This seminar looks at a nanobody against the SnoaL-like domain protein from Rhodococcus.

Target sequence: MSAEQNIEITKKGYAAFSAGDAEAAMEALADDIEWIIPGDSAVSGSYHGKAEVGGLWMKMAEKALATSPQHFLGDDERVVVLTHVTAGGEGWDSADVMTFRDGKVVKIQTAGDTAKFEKVFGSR
Starting nanobody sequence: QVQLQESGGGLVQAGGSLRLSCAASGSYFFLYTFDWDRQAPGKQRELVATITPDGDTNYADSVKGRFTISRDNAKNTVYLQMNSLKPEDTAVYYCNAKNVLYYLGKKDYWGQGTQVTVSS

Modelled complex:
Amino acid sequence: MSAEQNIEITKKGYAAFSAGDAEAAMEALADDIEWIIPGDSAVSGSYHGKAEVGGLWMKMAEKALATSPQHFLGDDERVVVLTHVTAGGEGWDSADVMTFRDGKVVKIQTAGDTAKFEKVFGSR
Amino acid sequence: QVQLQESGGGLVQAGGSLRLSCAASGSYFFLYTFDWDRQAPGKQRELVATITPDGDTNYADSVKGRFTISRDNAKNTVYLQMNSLKPEDTAVYYCNAKNVLYYLGKKDYWGQGTQVTVSS
Repeated sequence: MSAEQNIEITKKGYAAFSAGDAEAAMEALADDIEWIIPGDSAVSGSYHGKAEVGGLWMKMAEKALATSPQHFLGDDERVVVLTHVTAGGEGWDSADVMTFRDGKVVKIQTAGDTAKFEKVFGSR
Repeated sequence: QVQLQESGGGLVQAGGSLRLSCAASGSYFFLYTFDWDRQAPGKQRELVATITPDGDTNYADSVKGRFTISRDNAKNTVYLQMNSLKPEDTAVYYCNAKNVLYYLGKKDYWGQGTQVTVSS
């Protein structure tokens, strides 16, 4: 898949998430998706497979998490999304590093404000 | 995207039992919180029971101890076991589905309902 195709898939995924369309947002993910959230907050850790990612999304939605992607940068293997995030009355800048395989996202590494994660979602 | 089909309603004597089923279409059953709601004639629709993707349940006070909500992820089906039925349980029972992002999109899905009638 080209960089442009991977970026288009990523844009559709973020739009679906923001619209609350969990099924459409899941279509971008591979069945063996791994999503890594840094830090020591209640949501920090590794999420394996679509069911565990769905659980993460439920926690994010409960805190009214909204993401406003600013830039999509990528190549034929990865897309980096630079985004502003609000949740639980807080805001911060974040990056999501997505690894693609055959037009599906197989890994997401979030790079964000771990102090904000802890404040919004609570400590581990 | 999810389509819901309720079944299992009918006429039953007070003190009896029924089990309602809600069959859900699609590949993403695991993304949904399911509710059973009911609406009696001339009354507002009320929440009866809820079950989250993780299996957490909650019940209206009027049905606690008598009704049990459950889900079978392998069969894409939600159940409401109704025991010790009373005439005031008479209503159309509706299945509702809200995906894990409901707080963002506010979109939910309803079945057509199944009638439960409890006679004395």

Everything that follows is computed, not measured: a structure prediction model supplies the complexes, and its confidence in the interface stands in for the effect of each sequence change.

## Candidate 1

The first candidate carries V100→I / L104→I, both in CDR3, counting residues straight along the chain. In the starting design, V100 touches G54 and M58 of the target, while L104 lies against F17, A61 and A64.

The pair brings a predicted gain, so both replacements are carried forward. I100 keeps its old contacts and adds W57. I104 trades A61 and A64 for S18, A19 and G20, still holding F17. The likely benefit at 100 is size: one extra carbon covers more nonpolar surface.

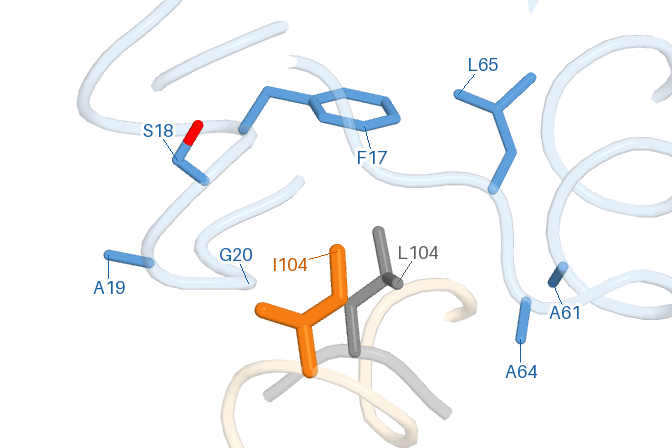
L104→I, with the old side chain in gray, the new one in orange and target residues including F17, S18, A19 and G20 in blue. Only one of the repeated predictions is pictured each time, with dashes for its possible hydrogen bonds; the description keeps to bonds found in a majority of the models.

## Candidate 2

Next comes Y32→K / L101→S. Y32, in CDR1, hydrogen-bonds to target E23 and rests against it. L101, in CDR3, sits among F17, G20 and A22.

The pair is predicted to be strongly damaging, and the running best stays. The model cannot place this complex with confidence, so there are no new contacts to read. One plausible reason is that serine is too small and polar to replace leucine beside F17 and A22.

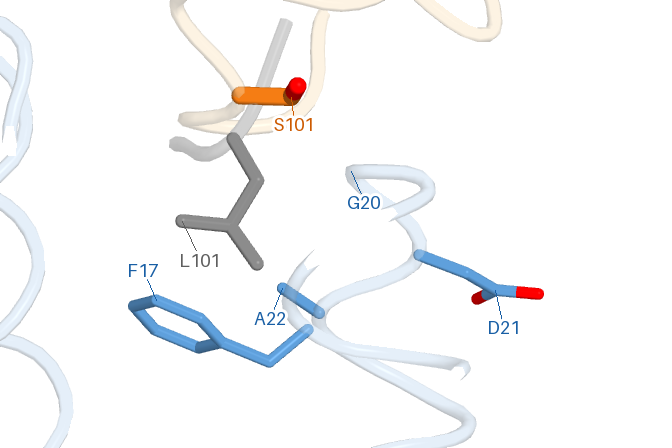
L101→S beside target residues F17, G20, D21 and A22.

## Candidate 3

Now CDR1 alone: F30→I / Y32→P. F30 lies over K50 and A51 on the target, and Y32 still has its hydrogen bond to E23.

This is a large predicted loss, and neither replacement is kept. Again the placement is too uncertain to yield contacts. Proline has no side-chain group that could hydrogen-bond to E23, which may be part of the trouble.

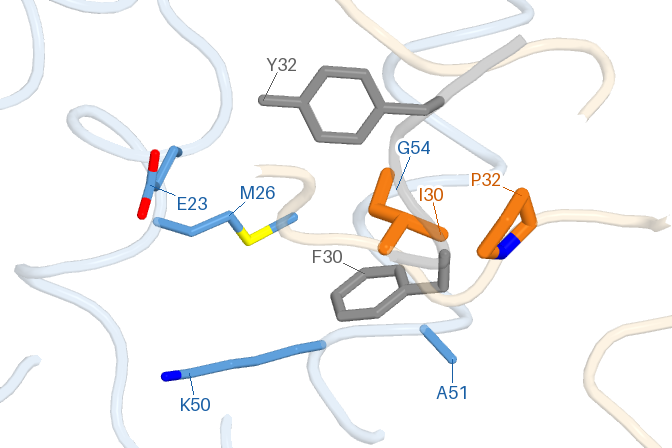
F30→I / Y32→P near target residues E23, M26, K50 and A51.

## Candidate 4

Three loops change together in L31→R / P53→R / Y103→L. L31 touches target A22, E23 and M26; P53, in CDR2, touches M58. Y103, in CDR3, lies against A61, A64 and L65, and its side chain hydrogen-bonds to the backbone of L65.

The candidate falls far below the running best in the predictions, and no reliable interface emerges. Leucine cannot make tyrosine's side-chain hydrogen bond, a probable cost, though the two arginines may matter as much.

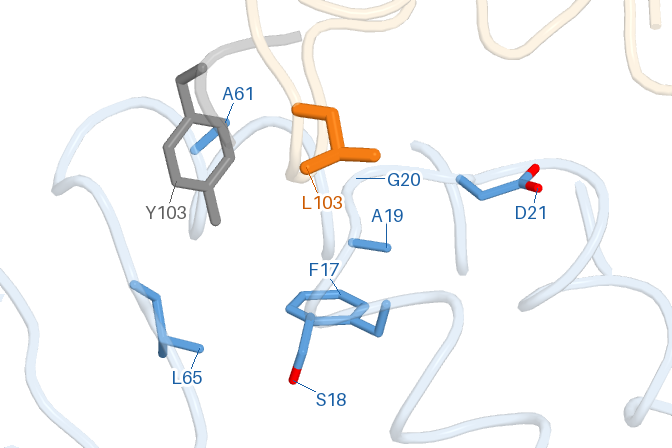
Y103→L, laid onto the earlier design's pose, near target residues F17, A61 and L65.

## Candidate 5

Here the set is T52→L / N99→D / I104→L. T52 makes no lasting contact with the target. The N99 side chain hydrogen-bonds to the backbone of G20 and touches A22. I104 covers F17, S18, A19 and G20.

Together they are predicted to be advantageous, and all three join the running best, which returns position 104 to its original leucine. L52 only grazes M58, and L104 keeps F17 and S18. D99 touches D21 and A22 and hydrogen-bonds to the backbone of A22. Its negative charge near D21 looks awkward, but K107 now reaches G20 and D21, and its positive charge may compensate.

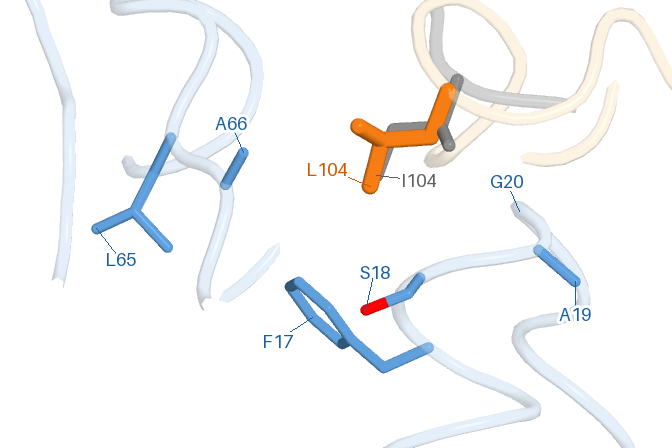
I104→L beside target residues F17, S18, A19 and G20.

## Candidate 6

Y28→E / Y103→L replaces two tyrosines. Y28, in CDR1, touches target E23, M26 and E27 and hydrogen-bonds to both E27 and K50. Y103 has its contacts at A61, A64 and L65.

A predicted loss follows, so the running best stands. E28 finds no stable partner, and Y32 lets go of E23. L103 holds A61 and picks up E62, without the bond to L65. A negative side chain at 28 probably sits poorly beside E23 and E27.

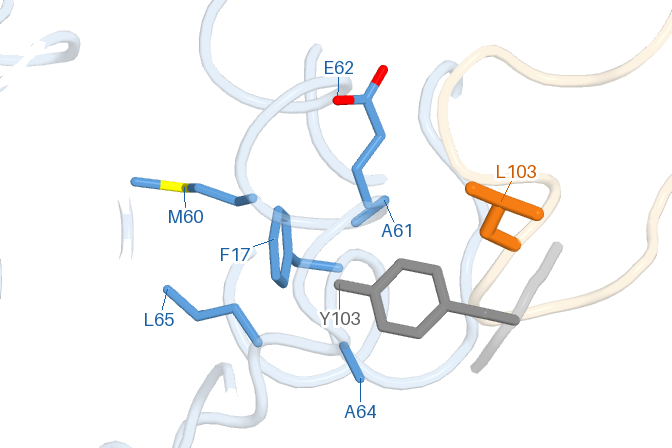
Y103→L near target residues M60, A61, E62, A64 and L65.

## Candidate 7

Position 28 returns in Y28→D / K107→L. The tyrosine's contacts are as before; K107, in CDR3, lies against target G20 and D21.

The predicted loss is large, and both replacements are dropped. D28 makes no settled contact, Y32 again loses E23, and L107 retains only D21. As with glutamate, another negative charge near E23 and E27 is a likely problem. The lost lysine charge beside D21 cannot be judged separately.

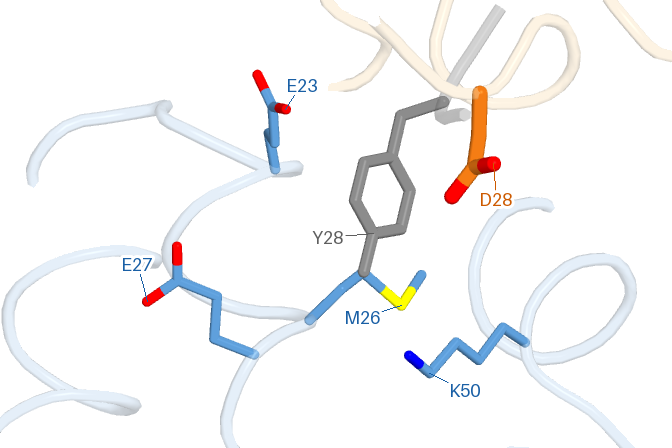
Y28→D near target residues E23, M26, E27 and K50.

## Candidate 8

Consider Y28→F / D99→G / Y103→E. Phenylalanine keeps the ring of Y28 but not its hydroxyl. D99 touches target D21 and A22, and Y103 spans A61 to L65.

The set is predicted to be severely damaging and goes no further. F28 keeps only E23, G99 has no steady contact, and E103 holds just A61. The missing hydroxyl plausibly explains the lost hydrogen bonds at 28, but the total cost belongs to all three.

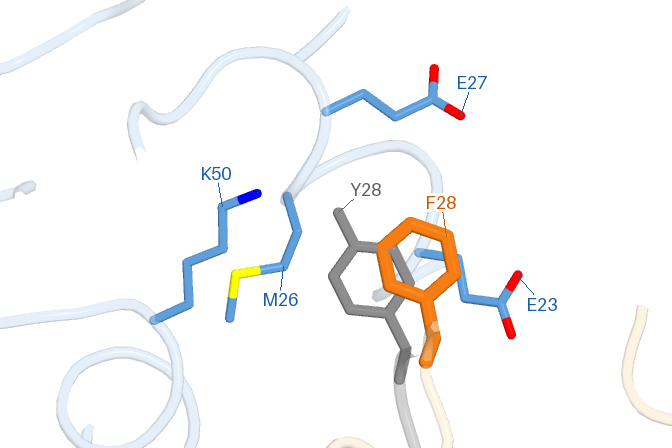
Y28→F with target residues E23, M26, E27 and K50.

## Candidate 9

D54→F / D99→H removes two negative charges. D54, in CDR2, rests against target M58; D99 sits by D21 and A22, bonded to the backbone of A22.

The model scores this far below the running best, which is unchanged. It settles on no trustworthy pose. The contacts do not explain why: an aromatic ring near M58, or a histidine near D21, could look reasonable on paper.

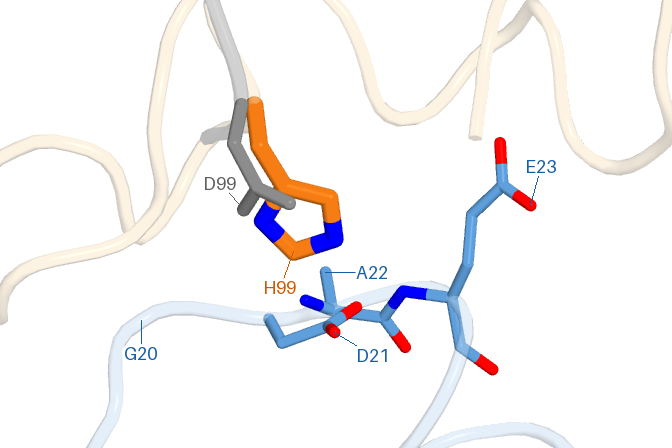
D99→H, laid onto the earlier design's pose, near target residues G20, D21, A22 and E23.

## Candidate 10

CDR3 takes all of D99→G / I100→Y / G105→R. I100 lies against target G54 and W57, D99 holds its place by D21 and A22, and G105 comes just within reach of A19 and G20.

A heavy predicted loss keeps the running best in place, with no dependable contacts to inspect. Crowding is a fair guess, since tyrosine and arginine are both much larger than the residues they replace.

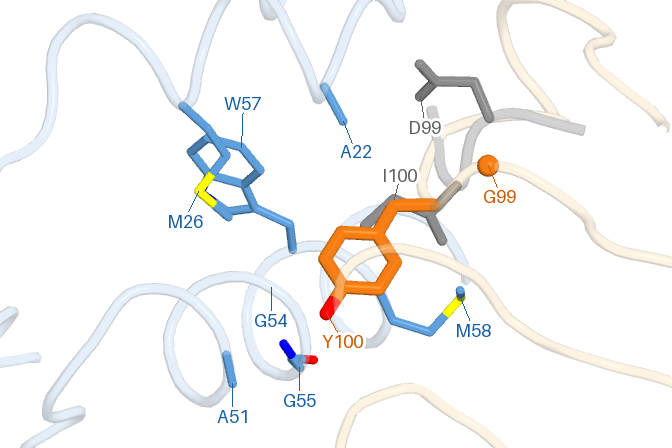
I100→Y / D99→G around target residues A22, G54, W57 and M58.

## Candidate 11

The fifth try at position 28 or its neighbor across the interface is Y28→K / I100→L. Y28 bridges target E27 and K50, while I100 touches G54 and W57.

It is predicted to be highly damaging, so neither change is kept. K28 touches only E23. L100 gains a wide set of contacts, F17, G20, A22, W57 and M58, but the whole pose shifts, and F30 and Y32 lose ground. Lysine's positive charge may be unwelcome near K50.

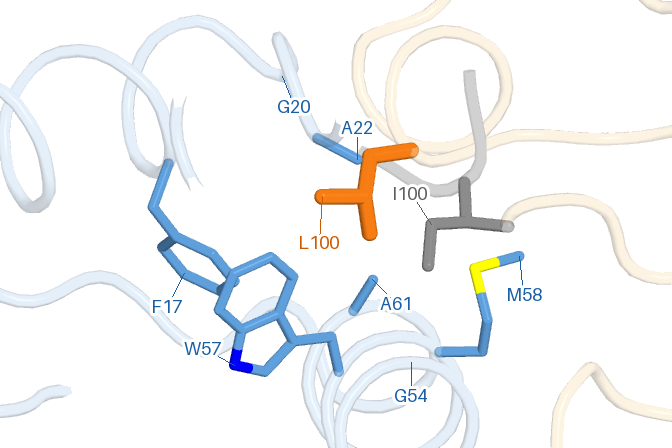
I100→L among target residues F17, A22, G54, W57 and M58.

## Candidate 12

Lysine appears at 28 once more in Y28→K / L101→P. The tyrosine touches target E23, M26 and E27; L101 fills the space by F17, G20 and A22.

Another large predicted loss leaves the running best alone, and the modelled complex is too uncertain for contacts. Proline's smaller side chain probably covers less of that nonpolar patch than leucine does.

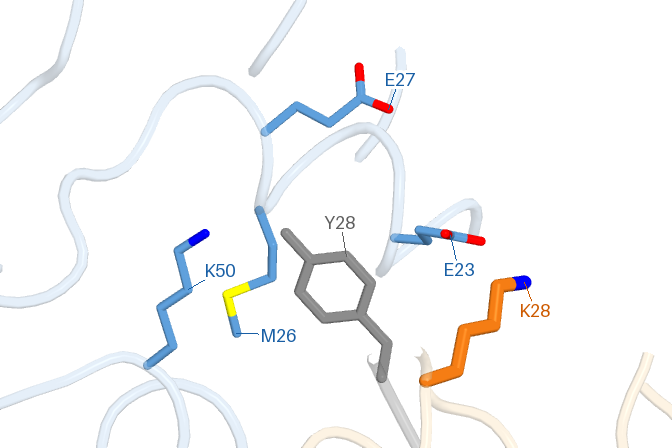
Y28→K near target residues E23, M26, E27 and K50.

## Candidate 13

L31→F / D99→E looks conservative: one nonpolar residue for another, one acid for another. L31 touches target A22, E23 and M26, and D99 touches D21 and A22.

Even so, the prediction drops sharply and the running best holds. No confident arrangement appears. Both new side chains are larger, so a tight fit is one possible reason.

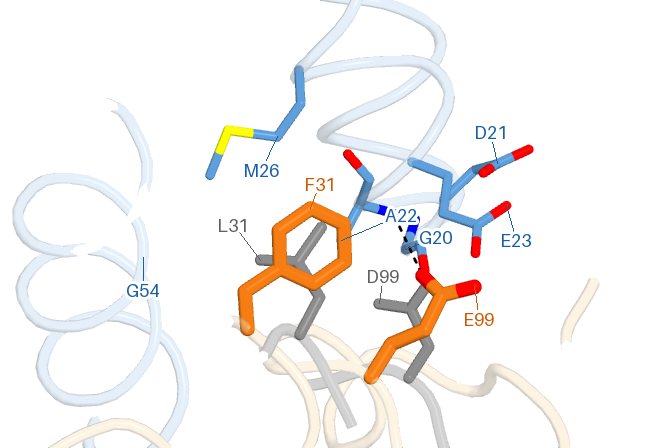
D99→E / L31→F near target residues D21, A22, E23 and M26.

## Candidate 14

Y28→F / F30→Y / L104→Q moves one hydroxyl away and another in. Y28 bonds to target E27 and K50, F30 covers K50 and A51, and L104 lies on F17 and S18.

This is a predicted loss, less severe than many here, and nothing is adopted. Y30 keeps both of its predecessor's contacts. F28 retains only E23, while Q104 hydrogen-bonds to the backbone of F17 and still touches S18. Loss of the hydroxyl at 28 is a likely contributor.

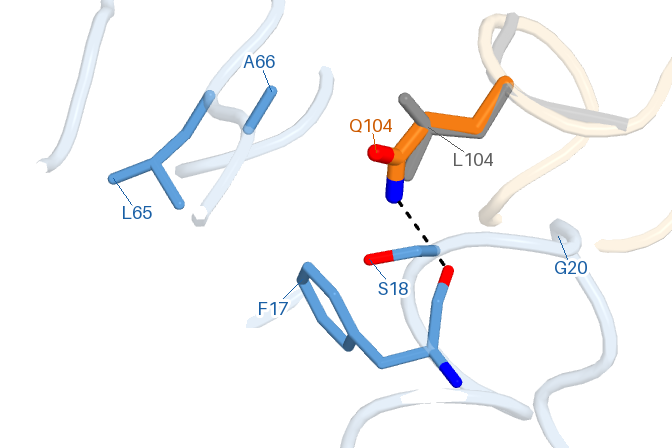
L104→Q beside target residues F17, S18, G20 and L65.

## Candidate 15

With F30→V / G105→L / K107→M, an aromatic ring and a positive charge disappear. F30 lies over target K50 and A51, G105 lightly meets A19 and G20, and K107 reaches G20 and D21.

The set is predicted to be very damaging, and the running best remains. Its pose cannot be trusted. Methionine lacks the positive charge that suits D21, one possible cause among three changes.

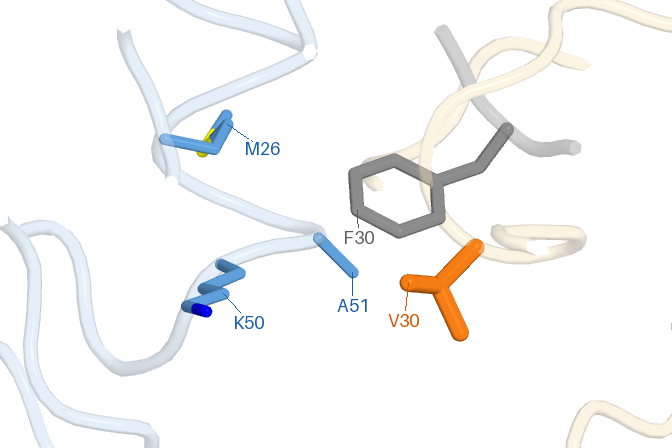
F30→V near target residues M26, K50 and A51.

## Candidate 16

Nonpolar residues stay nonpolar in L31→I / L52→P / L101→F. L31 touches target A22, E23 and M26, L52 skims M58, and L101 touches F17, G20 and A22.

The predicted loss is again large, and all three are discarded. F101 adds W57 and P52 sits on M58, yet I31 keeps only A22. The binder also shifts, and both Y28 and Y32 lose hydrogen bonds to glutamates. Phenylalanine's bulk may help force that shift.

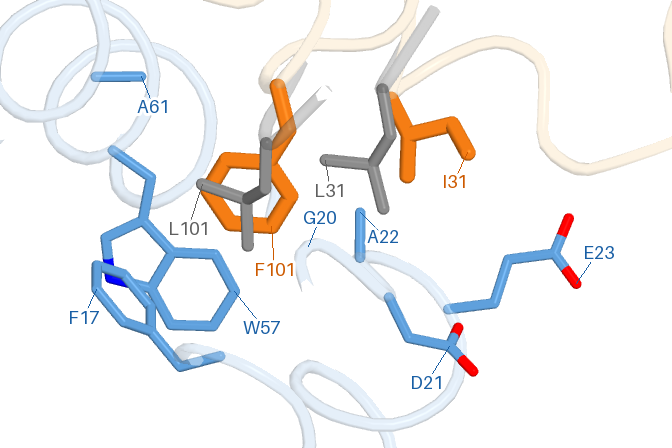
L101→F / L31→I among target residues F17, G20, A22, E23 and W57.

## Candidate 17

Subtle changes in shape come with Y28→F / L101→I / L104→M. Y28 has its two hydrogen bonds, to target E27 and K50; L101 touches F17, G20 and A22; L104 touches F17 and S18.

The combination lands far below the running best, which does not change. No contacts can be read with confidence. The hydroxyl missing from F28 is again a reasonable suspect, but the leucine changes are not cleared.

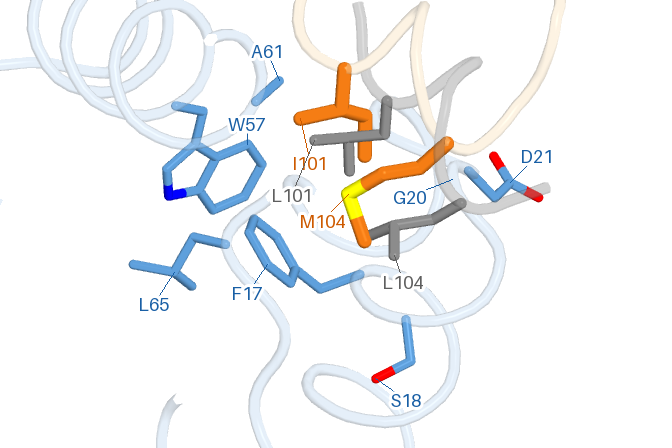
L101→I / L104→M near target residues F17, S18, G20 and A61.

## Candidate 18

Y28→G / F30→W / Y32→H reworks the CDR1 face. Y28 and Y32 both hydrogen-bond to target glutamates, E27 and E23 respectively, and F30 rests on K50 and A51.

It is predicted to be greatly damaging, so the running best stands. G28 scarcely meets E23, H32 has no steady partner, and W30 moves to M26 and K50. Glycine has no side chain with which to replace tyrosine's contacts, a likely part of the loss.

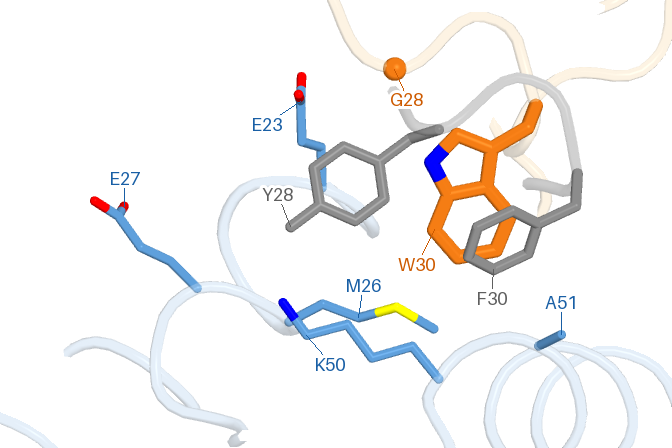
Y28→G / F30→W near target residues E23, M26, E27, K50 and A51.

## What this target wants

The overall best is candidate 5, with a large predicted gain over the start. It differs by T52→L / N99→D / V100→I.

Final nanobody sequence: QVQLQESGGGLVQAGGSLRLSCAASGSYFFLYTFDWDRQAPGKQRELVATILPDGDTNYADSVKGRFTISRDNAKNTVYLQMNSLKPEDTAVYYCNAKDILYYLGKKDYWGQGTQVTVSS

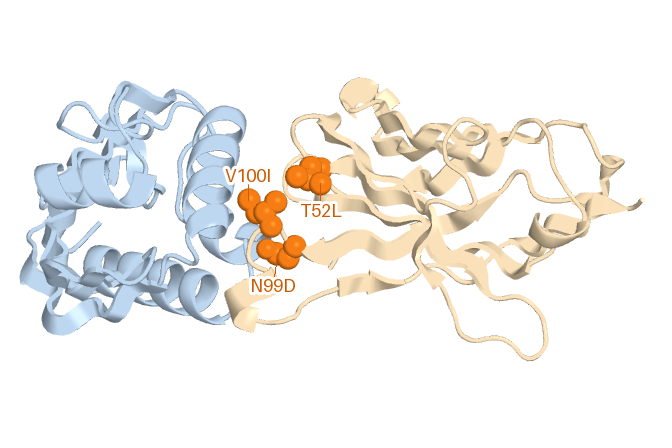
The whole final complex, with the target in pale blue, the binder in pale orange and the changed side chains as orange spheres.

Every candidate combines replacements, so these lessons are what the predictions favor, not proof about single residues.

In CDR1, they favor tyrosine at 28, whose ring and hydroxyl serve target E23, M26, E27 and K50. Acids, lysine, glycine and phenylalanine all appear there only in losing sets. Tyrosine at 32 suits E23, and leucine at 31 suits A22 and M26. An aromatic at 30 covers K50 and A51; tyrosine keeps those contacts, though its own effect is unresolved.

In CDR3, position 101 wants leucine against F17, G20 and A22: smaller, polar or bulkier choices all come with losses. Isoleucine at 100 suits G54 and W57. Leucine at 104 is a sound choice by F17, though isoleucine also features in a gain. Tyrosine at 103 offers both a ring for A61 and A64 and a hydrogen bond to L65. Aspartate at 99 is favored despite nearby D21, for reasons the contacts leave open, and lysine at 107 gives D21 an opposite charge.

CDR2 plays a lighter part, with P53 and D54 against M58. The things to avoid are extra negative charge facing E23 and E27, lost tyrosine hydroxyls, and bulk at G105, each with the doubt that shared changes leave.